Biochemist: The target is an Arm DNA-binding domain-containing protein from Gammaproteobacteria, and the site is a largely helical surface with adjoining loops and a strand.

The target sequence is: MQKSFRFTNSSIKALPANTDTKSTELEVSDTEVIGLKCLSGRTGNKRFLLRYTFHGTKKSISIGRFPEIDVGTARQIARRHKEAIALGNDPKAERDNYRAMPTLSEFFHLTYVPFIKRHKKS

The starting binder, a nanobody numbered sequentially along its chain, is: QWQLVESGGGLVQAGGSLRLSCTASGFTGSIWISGWYRQTAGNEREWVAFIWSDGGISYADSVKGRFTISRDNAKNTVYLQMNSLKPEDTAVYYCATYSRGRSFRLSWGQGTPVTVSS

A model of the two together, with the target as the first chain:
């Protein structure tokens, strides 16, 4: 099986389930976005991740499950992470903080409406 | 129940402009990415533009410089301003969001057709 090719939704959909007893997942690599991987499990469930090196350490960050995350979307997420890496930021550390710290735009949207409701009663 | 409603599609001549809107209702979580996809008959759906939760914006090369994505948080609405439209932009345009929580959740709108005549 070819392990490195240009990903398409059709080629990822057709990727076989992992039958290799030495590993839990079959891994293939995108030739368009270097570091973008698709992993196929024993049931044929598929997920994307980005493998990268940060300050000499090999790391990976999960992107999402196919088909909820399609190839085009997986590439854009991967490129976003690679931009952060190029600026000296570790996307895994940023993803872990992301759950706890909304952006200024999200802060306004998520908090302003409940704040208004609480203070209008008094 | 999370719902996305697109509007603003239609028929327009080449060189013209349209503004698409996507309004979210029933939302109870945090949006990581809001964006637009398009699909022509017989082809794979392709991404068009994303706006990220931190305010970052990404465009497909084919629309860069012609399309502008924006967000109005007070209206829970994402816009796609499409200028200098070409016949190649003819597609059904879909709004999508990726919300964060225990897992990623992709939500789609119903699609709004755009036809650009020469």
């Amino acid at each position: 099986m070819q392990k490195s090719f240009r990903f398409t939704n059709s080629s990822i959909k057709a990727l076989p389930a992992n039958t290799d007893t030495k590993s839990t997942e079959l891994e293939v690599s995108d030739t368009e976005v270097i570091g973008l991987k698709c992993l196929s499990g024993r049931t044929g469930n598929k997920r994307f991740l980005l493998r990268y090196t940060f300050h000499g350490t090999k790391k990976s960050i999960s992107i999402g499950r196919f088909p909820e995350i399609d190839v085009g979307t997986a590439r854009q997420i991967a490129r976003r992470h690679k931009e952060a890496i190029a600026l000296g930021n570790d996307p895994k550390a940023e993803r872990d903080n992301y759950r706890a710290m909304p952006t200024l735009s999200e802060f306004f949207h998520l908090t302003y409406v409940p704040f208004i409701k609480r203070h209008k009663k008094s | 129940q999370w719902q996305l409603v697109e509007s603003g599609g239609g028929l327009v001549q080449a060189g013209g402009s349209l503004r698409l809107s996507c309004t979210a209702s029933g939302f109870t979580g945090s949006i990581w990415i809001s964006g637009w996809y398009r699909q022509t008959a017989g082809n794979e759906r392709e991404w068009v533009a994303f706006i990220w939760s931190d305010g970052g914006i990404s465009y497909a090369d084919s629309v860069k410089g012609r399309f502008t994505i924006s967000r109005d948080n007070a209206k829970n609405t994402v816009y796609l301003q499409m200028n200098s439209l070409k016949p190649e932009d003819t597609a059904v345009y879909y709004c999508a969001t990726y919300s964060r929580g225990r897992s990623f959740r992709l939500s789609w709108g119903q699609g709004t057709p755009v036809t650009v005549s020469s």

How do they meet?

Structural biologist: The structures and outcomes here are all computed predictions, with no binding measurements behind them. The binder's W32, I33, W47, F50, W52 and Y98 gather around the target helix bearing T73, Q76, I77 and R80. Binder D54 forms a salt bridge with that arginine, while CDR3 reaches target I63 and E68. This is our first lead.

Biochemist: What happens to binding when the binder carries S30T, W32D and R100K?

Structural biologist: Predicted binding deteriorates. In the lead, W32 rests on target I77, R100 meets target Y98, and S30 has no stable partner. This design has no reliable pose. Aspartate plausibly suits the hydrophobic isoleucine poorly, but the substitutions cannot be judged separately.

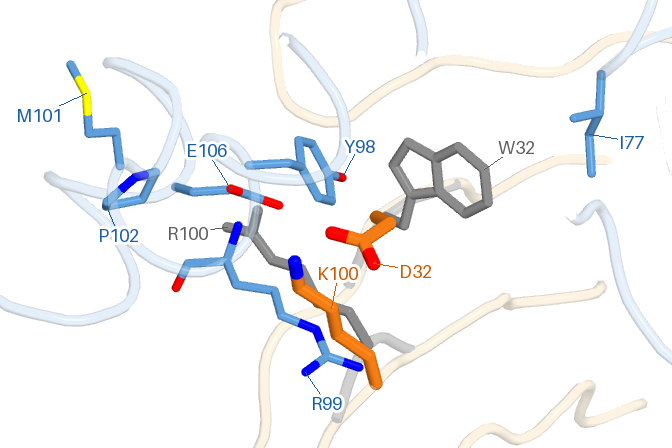
W32D and R100K are shown near target I77 and Y98, with old side chains gray, new ones orange and target residues blue. Throughout, dashed lines are the polar contacts of just the one model drawn; the text goes by what most predictions agree on, which may be fewer bonds.

Biochemist: Will the target be bound less tightly after S53L?

Structural biologist: Yes, less tightly, by prediction. This CDR2 serine lies against target Y98. Leucine may be too bulky there, though the design cannot be placed well enough to tell.

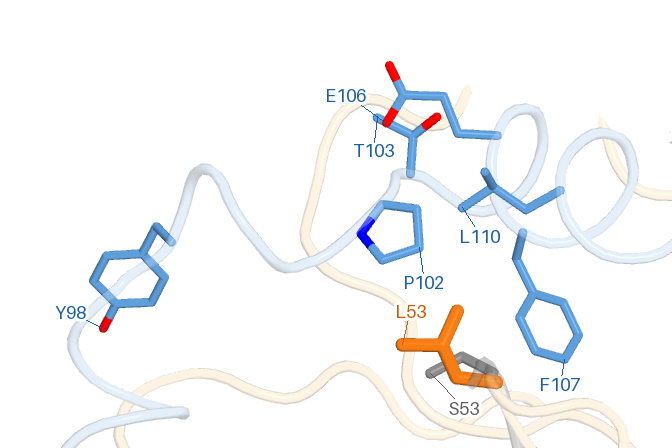
S53L is shown with target Y98, P102 and F107.

Biochemist: Do W32L, S58T and S99G give better affinity than the current lead has?

Structural biologist: No, poorer computed affinity, with no dependable pose. Beforehand, S58 only grazes target Q76 and S99 has no lasting contact. Losing the broad W32 ring on target I77 is again a suspect, although glycine could also loosen CDR3.

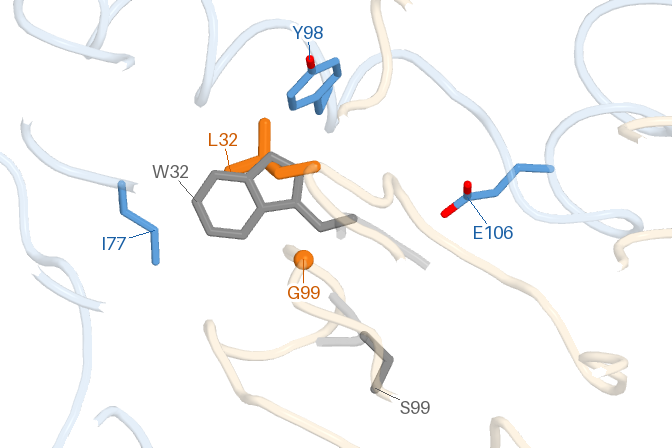
W32L and S99G are shown with target I77, Y98 and E106.

Biochemist: Do G29S, Y98L and F104Y disrupt association with the target?

Structural biologist: No, modelled association is promoted, and this becomes the current lead. Binder position 98 trades target I69 and T73, including a hydrogen bond to the threonine, for packing against target I77. Where F104 met target I63 and G64, Y104 meets target I63, I77 and R95 and hydrogen-bonds to target H81. Binder position 29 stays unengaged.

The binder also shifts: its E44 forms a salt bridge with target K13, W47 gains a backbone hydrogen bond with target D70, S58 hydrogen-bonds to target Q76, and I33 leaves target I77. No single substitution can take the credit from this comparison.

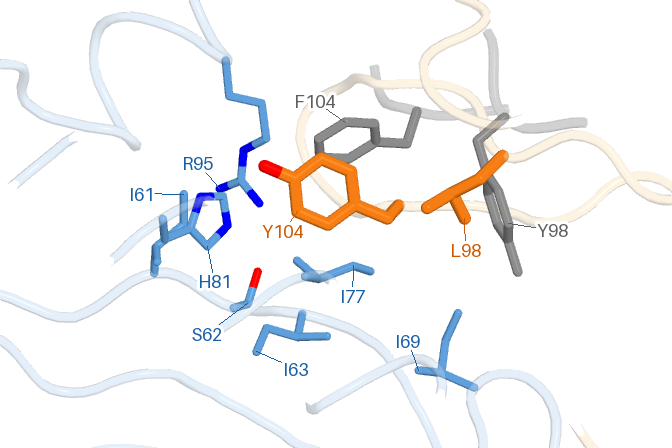
Y98L and F104Y are shown with target I63, I77, H81 and R95.

Biochemist: Hypothetically, would W52D make binding worse or better?

Structural biologist: Far worse, the prediction says, and the pose becomes uncertain. In CDR2, W52 spreads across target Q76 and R80. Aspartate might complement the arginine's charge, but apparently cannot replace that broad packing surface.

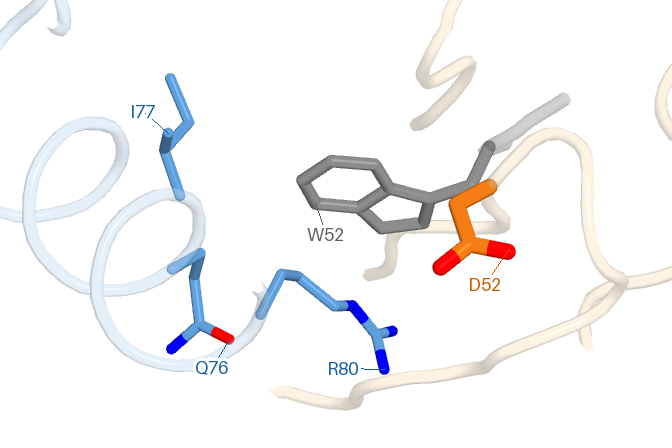
W52D is shown with target Q76, I77 and R80.

Biochemist: Does Y104F impair binding?

Structural biologist: Yes, predicted binding is impaired. The pose shifts, and the ring keeps target I63 but exchanges target I77 and R95 for G64 and I69. The hydrogen bond to target H81 disappears. Since only a hydroxyl is removed, that bond probably helps anchor CDR3.

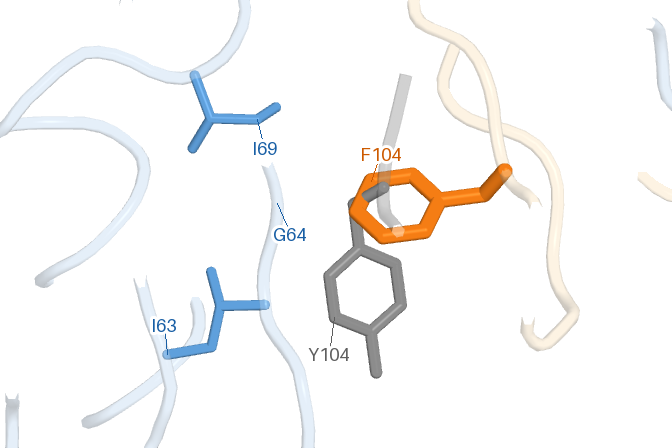
Y104F is shown with target I63, G64 and I69.

Biochemist: What happens to binding with S29G, L98P and L106I?

Structural biologist: It is expected to deteriorate sharply, and no trustworthy pose emerges. In the lead, S29 has no steady partner, L98 touches target I77, and L106 lies against target E68 and I69, with a backbone hydrogen bond to the glutamate. Proline or the beta-branched isoleucine could distort CDR3, but neither is tested alone.

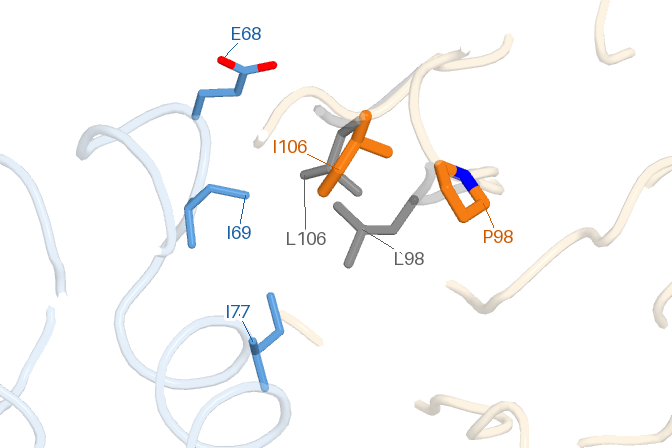
L98P and L106I are shown with target E68, I69 and I77.

Biochemist: Will the target be held less tightly after S29D, D54Y and R102Q?

Structural biologist: Yes, much less tightly in the model, which cannot settle on a placement. The lead's S29 is unengaged and its R102 merely brushes target R95 and R99. Removing the charge that pairs D54 with target R80 is therefore the likeliest cause, though the other substitutions may contribute.

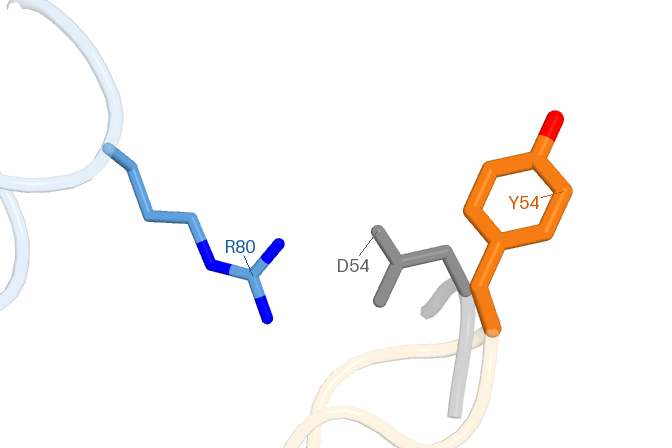
D54Y is shown with target R80.

Biochemist: Does F50H give better affinity than the current lead has?

Structural biologist: No, far poorer predicted affinity. F50 sits against target T73 and Q76, while the histidine design has no clear pose. A smaller, more polar ring presumably covers this part of the helix less well and costs more to bury.

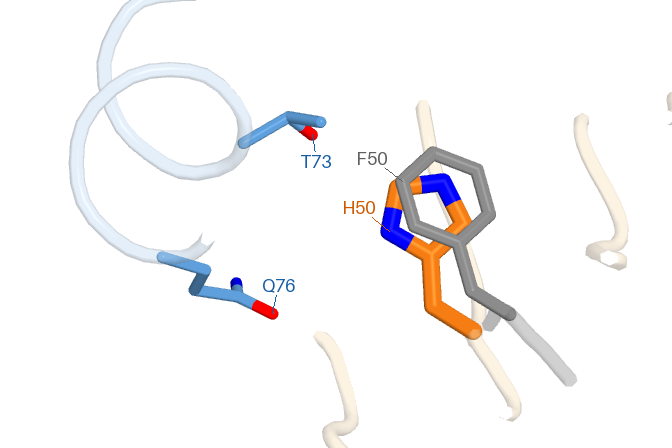
F50H is shown with target T73 and Q76.

Biochemist: Do S58N, Y104F and R105Q disrupt association?

Structural biologist: Yes, computed association is severely disrupted, leaving the new contacts unknown. In the lead, S58 hydrogen-bonds to target Q76, Y104 to target H81, and R105 skims target E68. Y104F alone is less damaging, which suggests that one or both of its companions add to the loss.

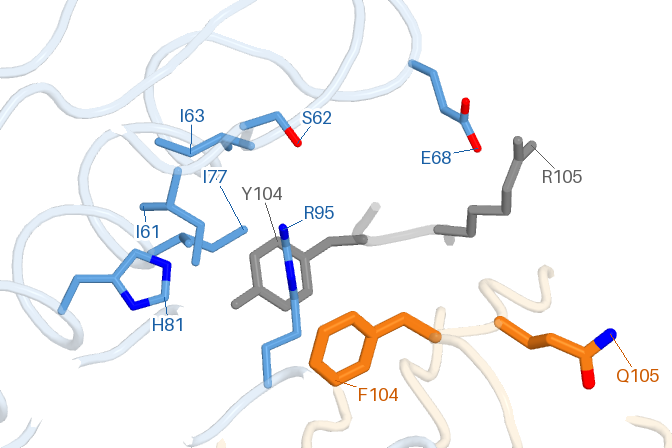
Y104F and R105Q are shown with target I63, E68 and H81.

Biochemist: Would W52D, R100W and R102W make this a worse binder or a better one?

Structural biologist: Much worse, by prediction, with no credible pose. The substitutions remove W52 from target Q76 and R80, R100 from target Y98, and R102 from the fringe of target R95 and R99. W52D is already very costly alone, and the added tryptophans evidently fail to rescue it.

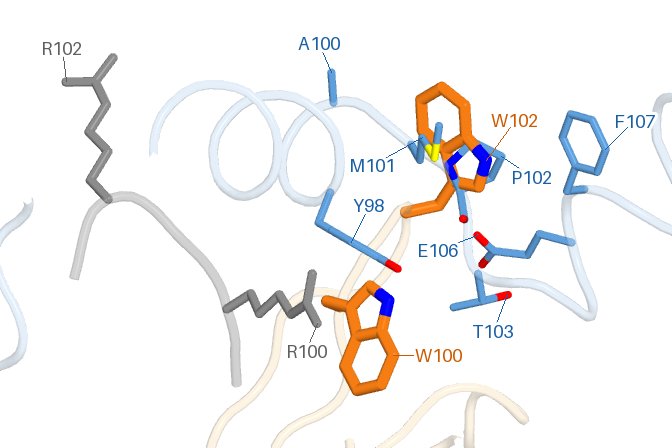
R100W and R102W are shown with target Y98, M101 and F107.

Biochemist: Does R102Y impair binding?

Structural biologist: No, modelled binding is left about intact, and the lead stays unchanged. The arginine's glancing contacts with target R95 and R99 give way to tyrosine packing against target T103. As the pose shifts, however, binder Y104 loses target I77, so gain and loss may cancel.

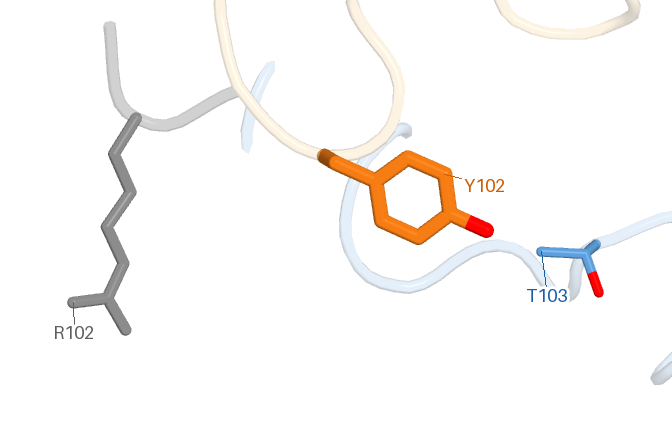
R102Y is shown with target T103.

Biochemist: What happens when the binder carries D54W?

Structural biologist: Binding is predicted to deteriorate greatly, and the complex is unresolved. Tryptophan cannot keep the salt bridge to target R80. Both designs with an aromatic residue here fare badly, consistent with a need for the negative charge, too little room for a ring, or both.

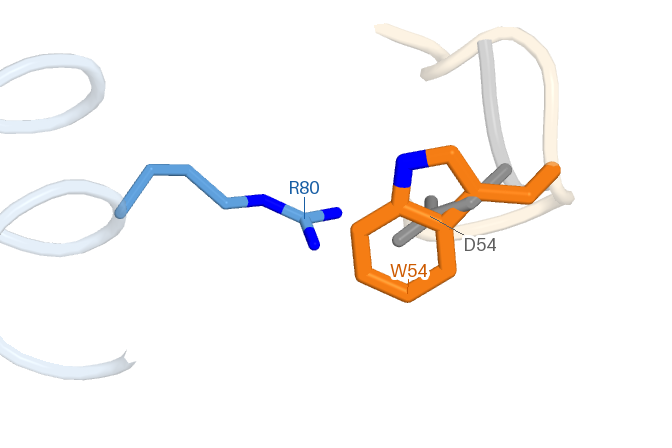
D54W is shown with target R80.

Biochemist: Will the target be bound less tightly after I33F?

Structural biologist: No, more tightly in the prediction, making this the current lead. I33 has no persistent contact in the previous lead, whereas F33 reaches target T73. The binder moves, giving up the hydrogen bonds from W47 to target D70 and from S58 to target Q76. The larger ring's packing may outweigh them.

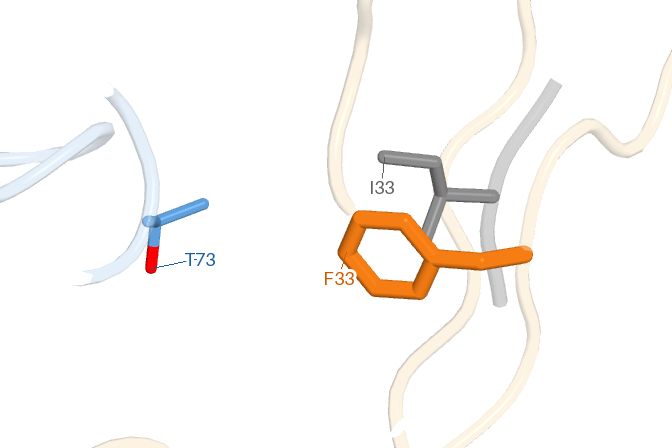
I33F is shown with target T73.

Biochemist: Does S34I give better affinity than that lead has?

Structural biologist: Yes, better computed affinity, so it is carried forward. S34 has no regular partner, but I34 nestles against target F107 and F108. The pose adjusts, bringing binder A24 and I31 onto target L104, and binder S30 onto target M101. A branched nonpolar side chain seems to recruit a hydrophobic patch that serine suits poorly.

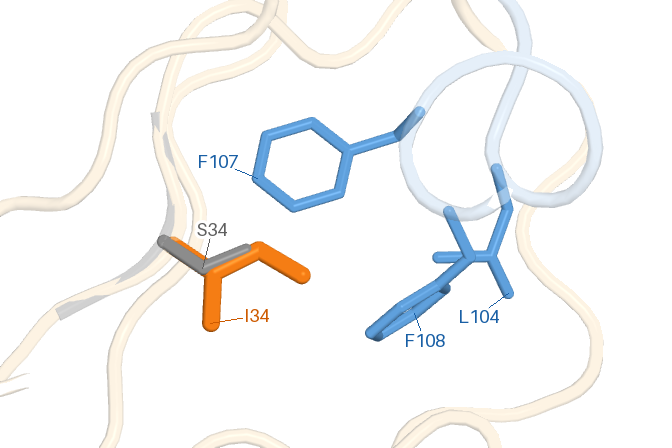
S34I is shown with target L104, F107 and F108.

Biochemist: Does R100S disrupt association?

Structural biologist: No, predicted association is essentially unaffected, and the lead keeps its arginine. R100 now leans on target M101, which serine scarcely reaches, so that contact appears to contribute little.

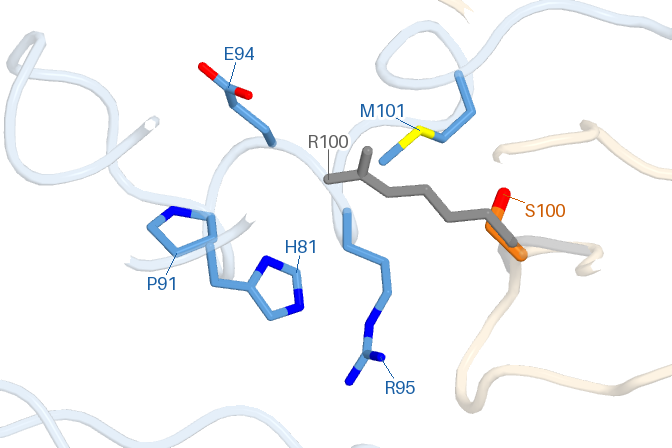
R100S is shown with target E94, R95 and M101.

Biochemist: In the current lead, would Y104F make binding worse or better?

Structural biologist: Worse again, according to the model. Y104 contacts target I63, I77 and H81, hydrogen-bonding to the histidine, whereas F104 retains only target I63. Binder I51 picks up target F107, but that apparently does not make up for the hydroxyl.

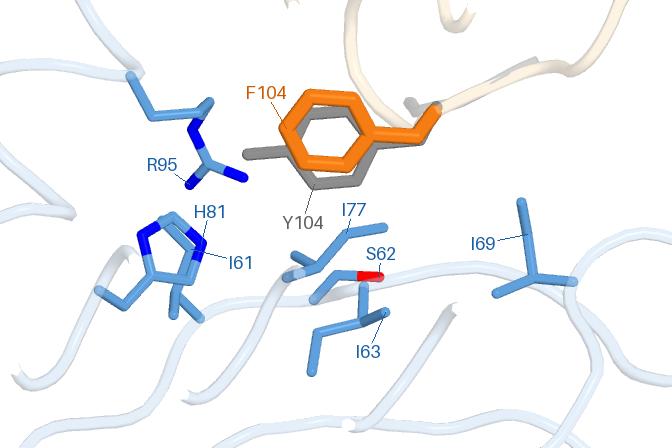
Y104F is shown with target I63, I77 and H81.

Biochemist: Which design comes out best overall?

Structural biologist: The one carrying G29S, I33F, S34I, Y98L and F104Y. It is predicted to bind far better than the start, with a confidently modelled interface.

Its sequence is: QWQLVESGGGLVQAGGSLRLSCTASGFTSSIWFIGWYRQTAGNEREWVAFIWSDGGISYADSVKGRFTISRDNAKNTVYLQMNSLKPEDTAVYYCATLSRGRSYRLSWGQGTPVTVSS

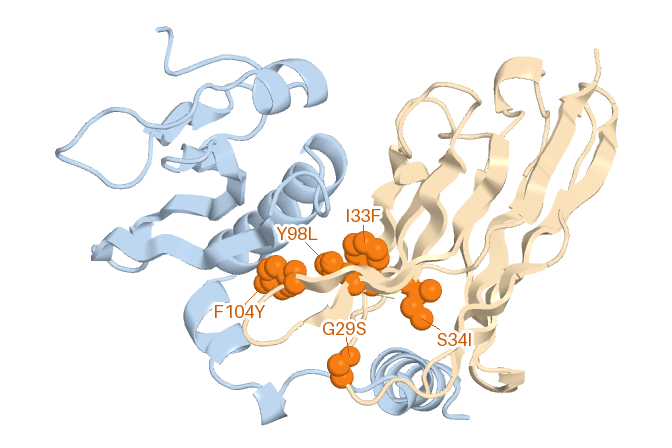
The whole final complex is shown with the target pale blue, the binder pale orange and the side chains that differ from the start as orange spheres.

Biochemist: So what does this target want from a binder?

Structural biologist: The predictions favor broad aromatic coverage of the helix: binder F50 on target Q76, W52 on target Q76 and R80, and D54 supplying a negative charge for that arginine. They favor tyrosine at binder 104, with its ring on target I63 and I77 and its hydroxyl available to target H81. In CDR1 they favor isoleucine at 34 against target F107 and F108, and phenylalanine at 33, although its contact with target T73 does not persist in the final pose. Binder W32 and L98 both cover target I77 and look worth keeping, but are only ever changed alongside other residues.

Binder positions 100 and 102 appear more tolerant, accepting serine and tyrosine respectively. The predictions argue against smaller polar replacements at binder 50 and 52, leucine at 53, bulky aromatics at 54, removing the hydroxyl at 104 and, more tentatively, proline at 98.